A surface that mixes lysines, asparagines and exposed backbone with tyrosines and small aliphatic patches poses a chemical problem: a binder has to cover the nonpolar parts while compensating the polar groups for the water they lose. An antibody Fv faced such a site on an HTH domain-containing protein from Ammoniphilus.

Target sequence: MNPNERMVTRIKSIYYYLKKKGNDVHSTELAEEFGYTTRTIQRDLKTLEYNNLIKNTGKGKWVVI

Starting design: VH: QVQLVQSGAEVKKPGASVKVSCKASGYTLADYYLNWVRQAPGQGLEWMGWILAKYRLTDYAQKVQGRVTMTADTSTSTAYMDLRSLRSDDTAVYYCARSNGSDTGKALDVWGQGTTVTVSS VL: DIVMTQTPLSLSVTPGQPASISCKSSQSLLNIVGINWLYWYLQKPGQPPQLLIYEASNRFSGVPDRFSGSGSGTDFTLKISRVEAEDVGIYYCMQAIQSPYTFGQGTKVEIK

Computed backbone of the complex, before any changes:
Amino acid sequence: MNPNERMVTRIKSIYYYLKKKGNDVHSTELAEEFGYTTRTIQRDLKTLEYNNLIKNTGKGKWVVI
Amino acid sequence: QVQLVQSGAEVKKPGASVKVSCKASGYTLADYYLNWVRQAPGQGLEWMGWILAKYRLTDYAQKVQGRVTMTADTSTSTAYMDLRSLRSDDTAVYYCARSNGSDTGKALDVWGQGTTVTVSS
Amino acid sequence: DIVMTQTPLSLSVTPGQPASISCKSSQSLLNIVGINWLYWYLQKPGQPPQLLIYEASNRFSGVPDRFSGSGSGTDFTLKISRVEAEDVGIYYCMQAIQSPYTFGQGTKVEIK
């Protein structure tokens, strides 16, 4: 799996995790759940936000829209 | 079981405001998107925006931005759409419609019966 | 805004015959998570719209299997394998990949 495919797979996993939760989730919980740095998770969250899939609810928390 | 029931028809003059209500039953209003969609006489559908009351989030179509306010009262399970500075081209049937961001994506899966708003001098 | 173009705008069908409706978007509706954010609705005479197909190809609960959706990216199709009298109305596609959500112009389906 090339780096792009790994990134897309990770971003999909974060999206479906948030979708299953059904509420907002802090980026630190996501970093802990997936075992990545907060920088990596925050970059992935911005990609999801740019794609109109999630929204910041304040204080580092994110929800599926 | 799941149902959206809207307030009755309104006749308004240009420059006035209208507030349409949408009462939800059979589910928790705050947990779902509540969208507003309008249909001018003999025309297609135009999305106006949504509210997600749990997080006090809204998204308004740019065309109505500045003239619309969408609110919800979770204690009465009622959503509201307030449209200000009415013009004759705001004459339409206004629908509320529920969407679930998780199961069916952004599909509008339950619709209210519609509220006719007529703007005429 | 994403422009949604439906063809044909009007369709007159003999009962029991198939019908096909095209919906084309000005931008791709397929996003990074692999979902086509395309929805089909039927508005029967005197009624609010009702959901038929979500995310391009999934039938909503209670929708008969004679309805099917297909396509990806910018080109989508709704097919009715055998049109029945209860299928009369105006069919709309909708994109929800970005705000504002936009609808096609509608396709009126009538019985010949």

Every structure and binding outcome described here was predicted by computation, and none was measured. Residues are numbered sequentially along each chain, without an antibody numbering scheme.

In the starting model, the heavy chain met target D24, K55, T57 and the stretch from V63 to I65, while the light chain covered target K12, Y15 and N51 through L53. Each mutant was made from the working design, meaning the best one so far, and compared with it.

## Mutant 1: heavy-chain L57F

Heavy-chain L57, in CDR-H2, rested against target K55. Carrying L57F, the binder was predicted to attach with about equal firmness. The ring kept that contact and reached target T57 and I65, while light-chain N31 lost touch with target L53. The wider coverage apparently brought no net benefit, and leucine stayed.

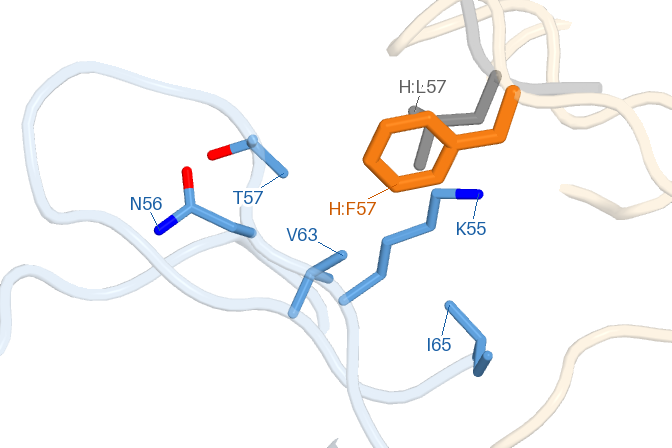
Heavy-chain L57F, with the old side chain in gray, the new one in orange, and target K55, N56, T57, V63 and I65 in blue. Throughout, dashed lines are the polar contacts of just the one model drawn; only those that persist from model to model count as bonds in the text.

## Mutant 2: heavy-chain Y55S

Heavy-chain Y55, in CDR-H2, hydrogen-bonded to the backbone of target D24 and lay against target D24, T57 and V63. The predicted effect of Y55S on binding was negative. The mutant could not be placed reliably on the target, so its contacts were unknown. Serine was probably too short to span the loop and strands that tyrosine had bridged.

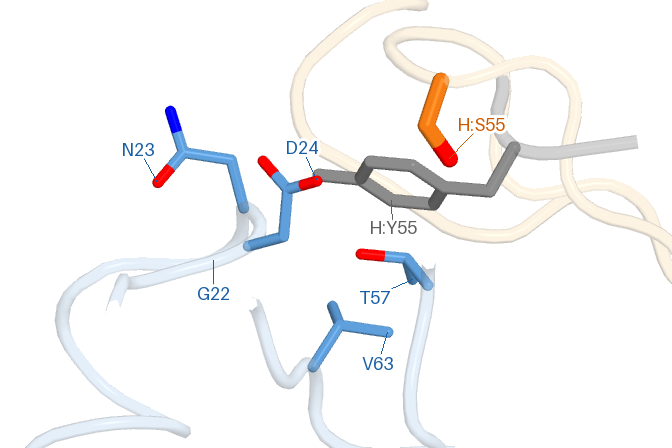
Heavy-chain Y55S beside target G22, N23, D24, T57 and V63.

## Mutant 3: heavy-chain D103E

Heavy-chain D103, in CDR-H3, had no consistent contact with the target. With D103E engineered in, the target was expected to find the binder an essentially unchanged partner. Glutamate grazed target K19, and heavy-chain W50 met target I65. The longer acid formed no salt bridge, which may explain why it offered no advantage.

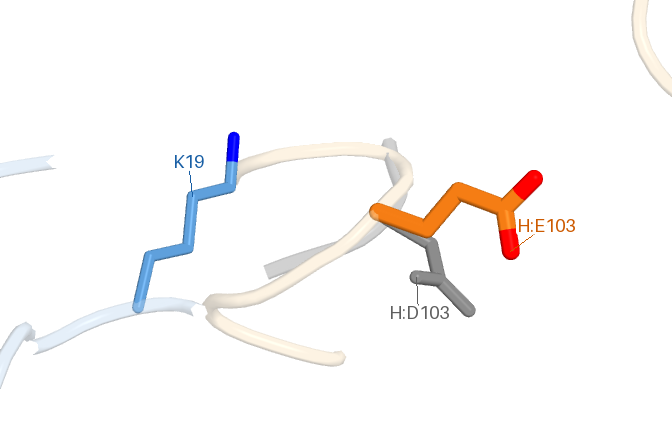
Heavy-chain D103E with target K19.

## Mutant 4: heavy-chain Y33F

Heavy-chain Y33, in CDR-H1, hydrogen-bonded to the backbone of target V64 and I65 and leaned on I65. The Y33F mutant was predicted to bind less avidly than the working design. No trustworthy bound arrangement emerged. Because phenylalanine lacks only the hydroxyl, the likely cause was the loss of that group's hydrogen bonds.

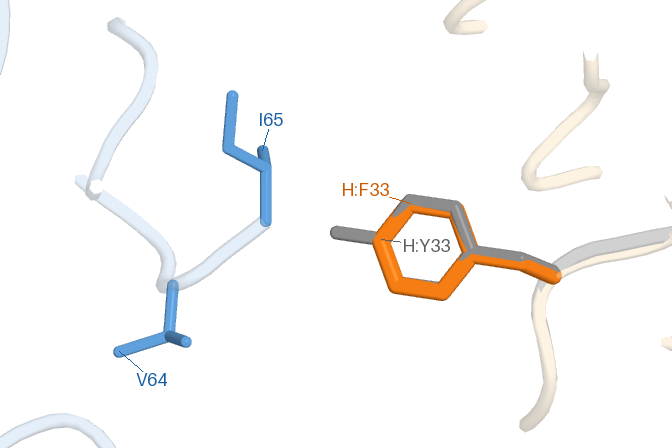
Heavy-chain Y33F, laid onto the earlier design's pose, with target V64 and I65.

## Mutant 5: heavy-chain L52R

Heavy-chain L52, in CDR-H2, made no lasting contact with the target. Carrying L52R, the binder was predicted to attach far more firmly. Arginine hydrogen-bonded to the backbone of target G22. Elsewhere, heavy-chain W50 settled against target K55, and light-chain N31 left target L53. A long hydrogen-bond donor could presumably satisfy a loop carbonyl to which leucine offered nothing. This mutant became the working design.

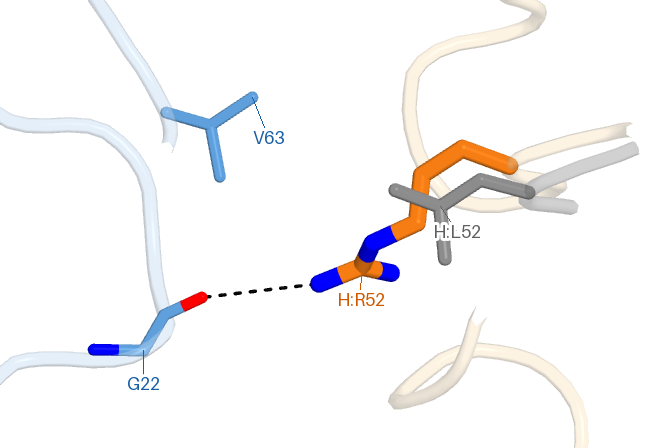
Heavy-chain L52R near target G22 and V63.

## Mutant 6: heavy-chain K106R

In the working design, heavy-chain K106 of CDR-H3 hydrogen-bonded to the backbone of target N52 and touched target I65. The computed effect of K106R on binding was positive. Arginine bonded to the backbone of both residues, probably because its broad guanidinium group can bridge acceptors farther apart than lysine's amine can.

Light-chain I35 also gained contact with target Y16, while heavy-chain W50 parted from target K55 and light-chain I32 from target V8. The replacement was kept, giving the working design heavy-chain L52R/K106R.

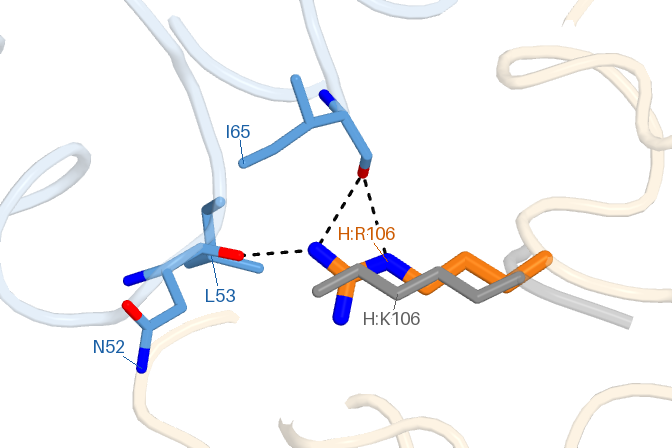
Heavy-chain K106R with target N52, L53 and I65.

## Mutant 7: heavy-chain Y55K

Heavy-chain Y55 now hydrogen-bonded to target N23 and D24 and still covered target T57 and V63. With Y55K in place, the target was expected to find the binder a looser partner. Lysine formed a salt bridge with target D24 but gave up tyrosine's other contacts. A salt bridge between light-chain E55 and target K19 disappeared, as did the contact of light-chain I35 with target Y16. Together with the serine result, this suggested that neither a hydroxyl nor a complementary charge could stand in for the whole tyrosine.

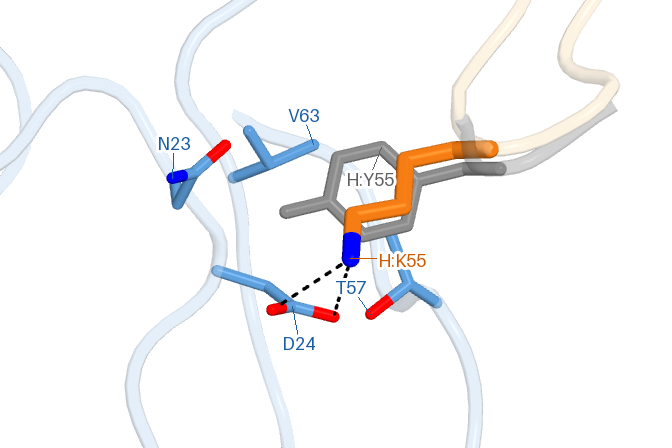
Heavy-chain Y55K among target N23, D24, T57 and V63.

## Mutant 8: heavy-chain K54L

Heavy-chain K54, in CDR-H2, only brushed target N23. The K54L mutant was predicted to bind about as well as the working design. Leucine touched the same asparagine just as lightly, suggesting that the charge at this position contributed little. Lysine was retained.

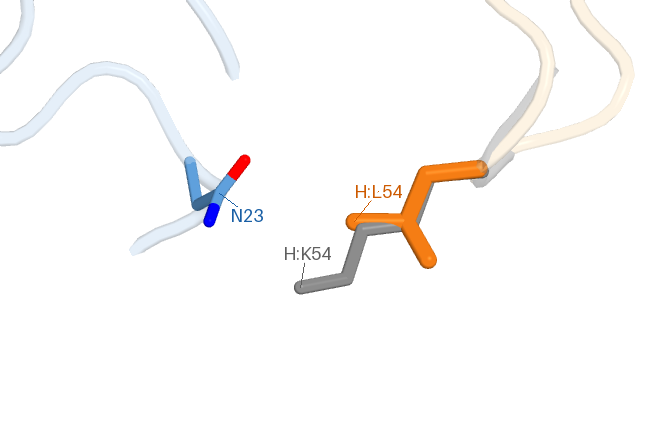
Heavy-chain K54L beside target N23.

## Mutant 9: heavy-chain S102W

Heavy-chain S102, in CDR-H3, lay against target K19 and hydrogen-bonded to it through its own backbone. Carrying S102W, the binder was expected to hold on with much the same firmness. Tryptophan preserved both interactions and found no new partner. A bond made by the main chain can survive a large change of side chain, which probably explained the tolerance. Serine stayed.

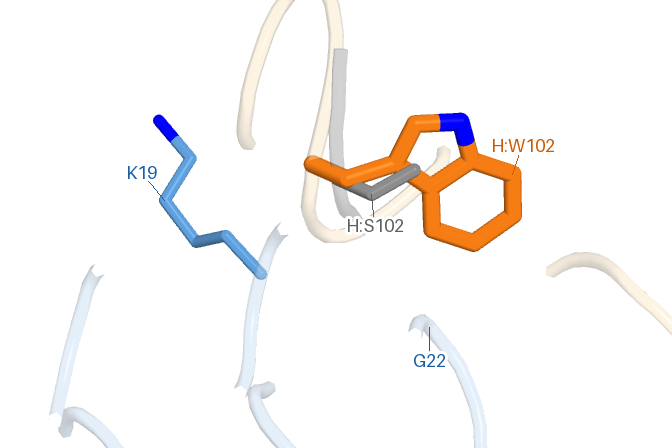
Heavy-chain S102W near target K19 and G22.

## Mutant 10: light-chain I35G

Light-chain I35, in CDR-L1, sat against target Y15 and Y16. The modelled effect of I35G on binding was roughly neutral. Glycine lost those contacts, but light-chain I32 reached target I11, and the backbone of light-chain V33 hydrogen-bonded to target Y16. The loop may have adjusted enough to make up for the missing side chain. The replacement was not adopted.

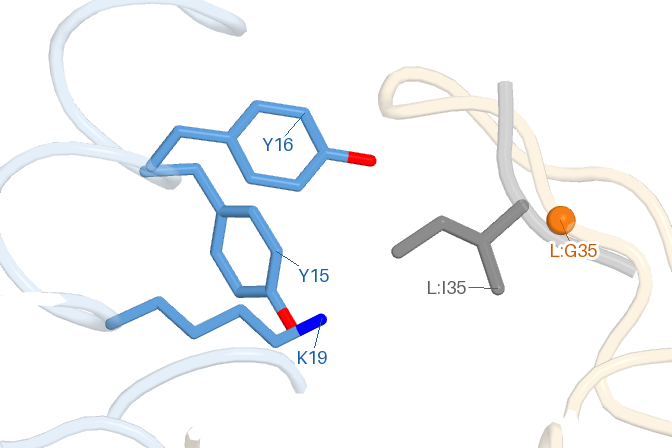
Light-chain I35G with target Y15, Y16 and K19.

## Mutant 11: heavy-chain L57G

Heavy-chain L57 still rested on target K55. Once L57G was introduced, the binder was predicted to be a looser partner. Glycine hardly reached that lysine, although heavy-chain R106 gained packing against target I65. Since phenylalanine had been tolerated earlier, the position seemed to need nonpolar bulk against the lysine's hydrocarbon stem, with leucine already supplying enough.

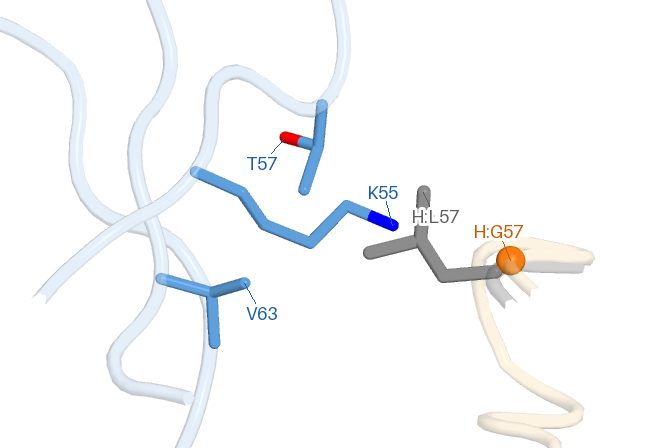
Heavy-chain L57G beside target K55, T57 and V63.

## Mutant 12: heavy-chain G105K

Heavy-chain G105, in CDR-H3, had no stable partner on the target. The G105K mutant was expected to bind less avidly than the working design. The new lysine pressed against target Y15 and K19, bringing its positive charge close to that of K19, and light-chain E55 lost its salt bridge to the same residue. Repulsion plausibly outweighed the added packing.

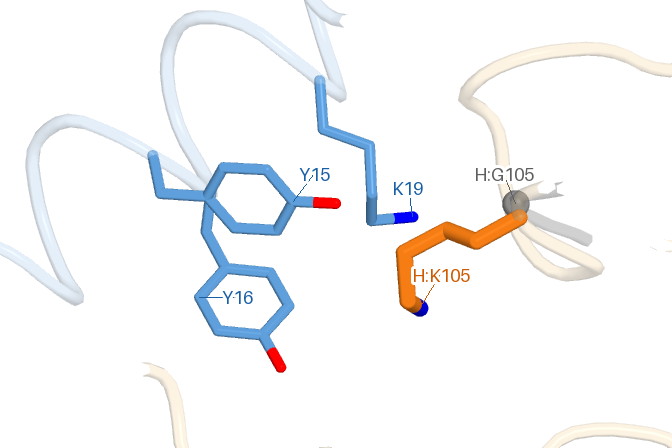
Heavy-chain G105K near target Y15, Y16 and K19.

## Mutant 13: light-chain I97L

Light-chain I97, in CDR-L3, made only glancing contact with target N52 in the working design. Carrying I97L, the binder was predicted to attach about as firmly as before. Leucine's contact was equally faint, so moving a methyl branch at the margin of the interface probably mattered little. Isoleucine remained.

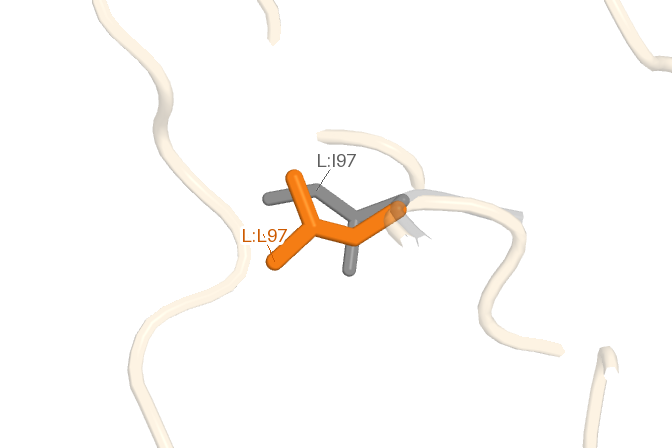
Light-chain I97L, with no target residue close enough to be drawn.

## Mutant 14: heavy-chain S102T

Heavy-chain S102 engaged target K19 through packing and a backbone hydrogen bond. The predicted effect of S102T was about neutral. Threonine merely skimmed the lysine, and the hydrogen bond was gone. Tryptophan had kept the bond and fared similarly, so that interaction seemed to contribute little. Serine again stayed.

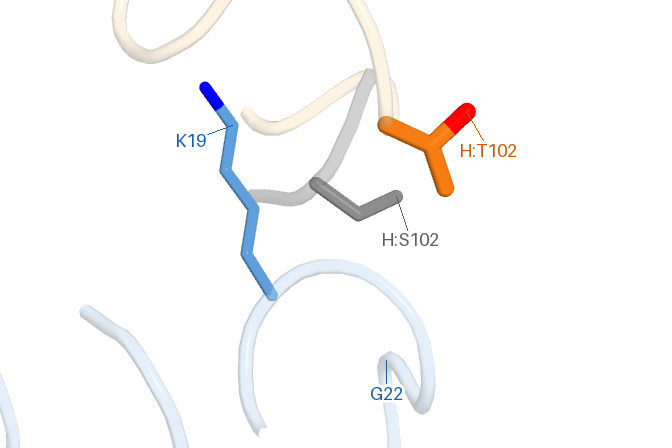
Heavy-chain S102T with target K19 and G22.

## Mutant 15: heavy-chain K54T

Heavy-chain K54 lay just within reach of target N23. With K54T built in, the target was expected to find the binder much the same partner. Threonine made no persistent contact. As with leucine, removing the charge had no evident cost or benefit, suggesting a permissive position, and the working design stood.

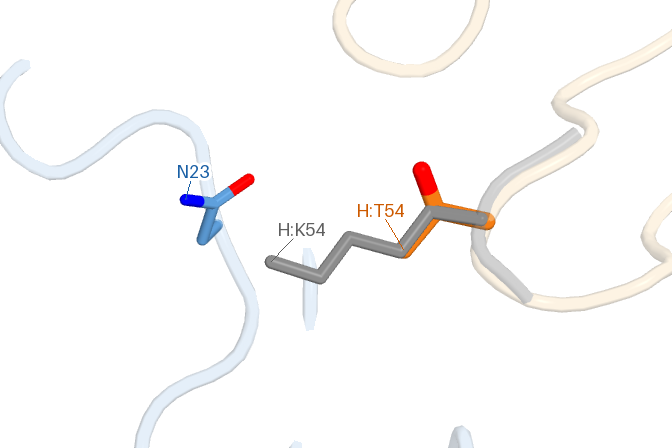
Heavy-chain K54T near target N23.

## Mutant 16: heavy-chain R52L

Heavy-chain R52 hydrogen-bonded to target N23 and the backbone of target G22, and R52L restored the starting residue. This mutant was predicted to bind less avidly than the working design. Leucine did not engage the target, and heavy-chain Y55 lost its hydrogen bonds to the side chains of target N23 and D24. Arginine therefore appeared both to grip this loop and to help align it with the tyrosine, and it was retained.

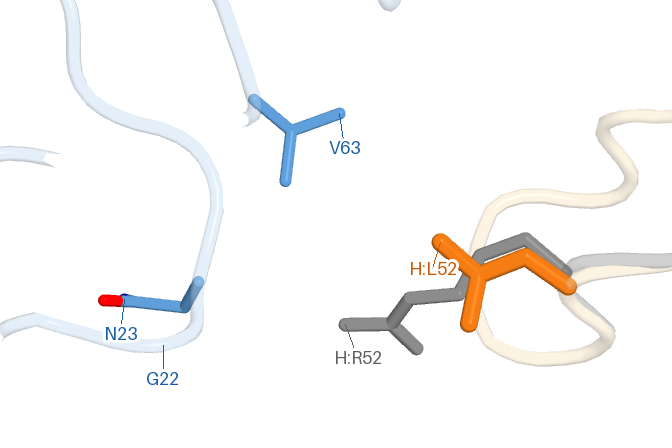
Heavy-chain R52L beside target G22, N23 and V63.

## Mutant 17: light-chain I35H

Light-chain I35 offered a nonpolar surface to target Y15 and Y16. Carrying I35H, the binder was predicted to attach less firmly. Histidine touched and hydrogen-bonded to target Y16 but let go of Y15, and the salt bridge from light-chain E55 to target K19 was lost. Because glycine had been tolerated, losing isoleucine could not be the whole explanation. A rigid, polar ring may have disturbed its neighbors while preventing the adjustment that glycine allowed.

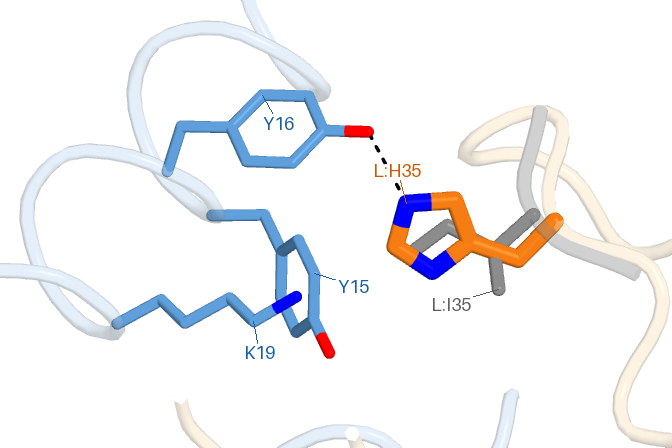
Light-chain I35H among target Y15, Y16 and K19.

## Mutant 18: heavy-chain G101P

Heavy-chain G101, in CDR-H3, lightly touched target K19 and V64. The computed effect of G101P on binding was positive. Proline nestled against target V64 and I65, and its backbone hydrogen-bonded to target K19. Its ring probably supplied useful nonpolar surface and may also have stiffened the loop. The replacement was carried forward.

The gain came despite loss of the salt bridge between light-chain E55 and target K19, so that loss alone was unlikely to explain the earlier setbacks. Light-chain I35 also parted from target Y16, a contact that had vanished in neutral and unfavorable mutants alike.

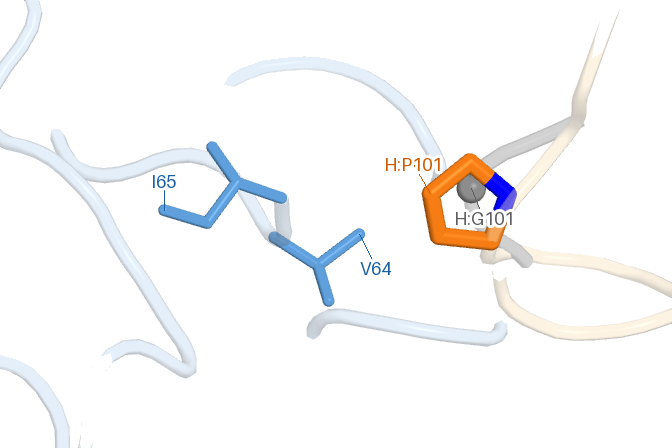
Heavy-chain G101P with target V64 and I65.

## What the target wants from a binder

The best design overall carried heavy-chain L52R/G101P/K106R. It was predicted to bind far better than the starting design, and its interface was modelled with confidence.

Final design: VH: QVQLVQSGAEVKKPGASVKVSCKASGYTLADYYLNWVRQAPGQGLEWMGWIRAKYRLTDYAQKVQGRVTMTADTSTSTAYMDLRSLRSDDTAVYYCARSNPSDTGRALDVWGQGTTVTVSS VL: DIVMTQTPLSLSVTPGQPASISCKSSQSLLNIVGINWLYWYLQKPGQPPQLLIYEASNRFSGVPDRFSGSGSGTDFTLKISRVEAEDVGIYYCMQAIQSPYTFGQGTKVEIK

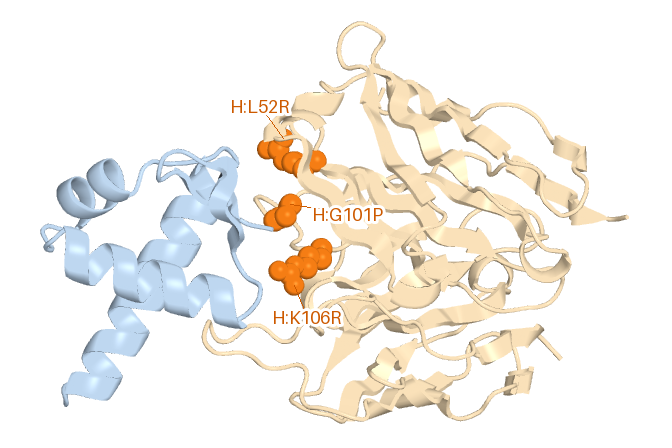
The whole final complex, with the target in pale blue, the binder in pale orange and the side chains of heavy-chain L52R/G101P/K106R as orange spheres.

The predictions favored side chains able to donate hydrogen bonds to the target's exposed backbone. Heavy-chain R52 served target G22, heavy-chain R106 bridged target N52 and I65, and heavy-chain Y33 reached target V64. At heavy-chain position 55 they favored tyrosine, which combined polar bonds to target N23 and D24 with packing against target T57 and V63.

Around these anchors, the models preferred proline at heavy-chain position 101, against target V64 and I65, and leucine or phenylalanine at heavy-chain position 57, against target K55. Light-chain V33 and W37 covered target Y15 and L53, although their importance went untested. Heavy-chain positions 54, 102 and 103 and light-chain position 97 accepted the replacements tried without a clear gain.

The predictions argued against removing the hydroxyl of heavy-chain Y33, the ring of heavy-chain Y55 or the bulk of heavy-chain L57, and against leucine at heavy-chain position 52. They also disfavored histidine at light-chain position 35 and a positive charge at heavy-chain position 105, next to target K19.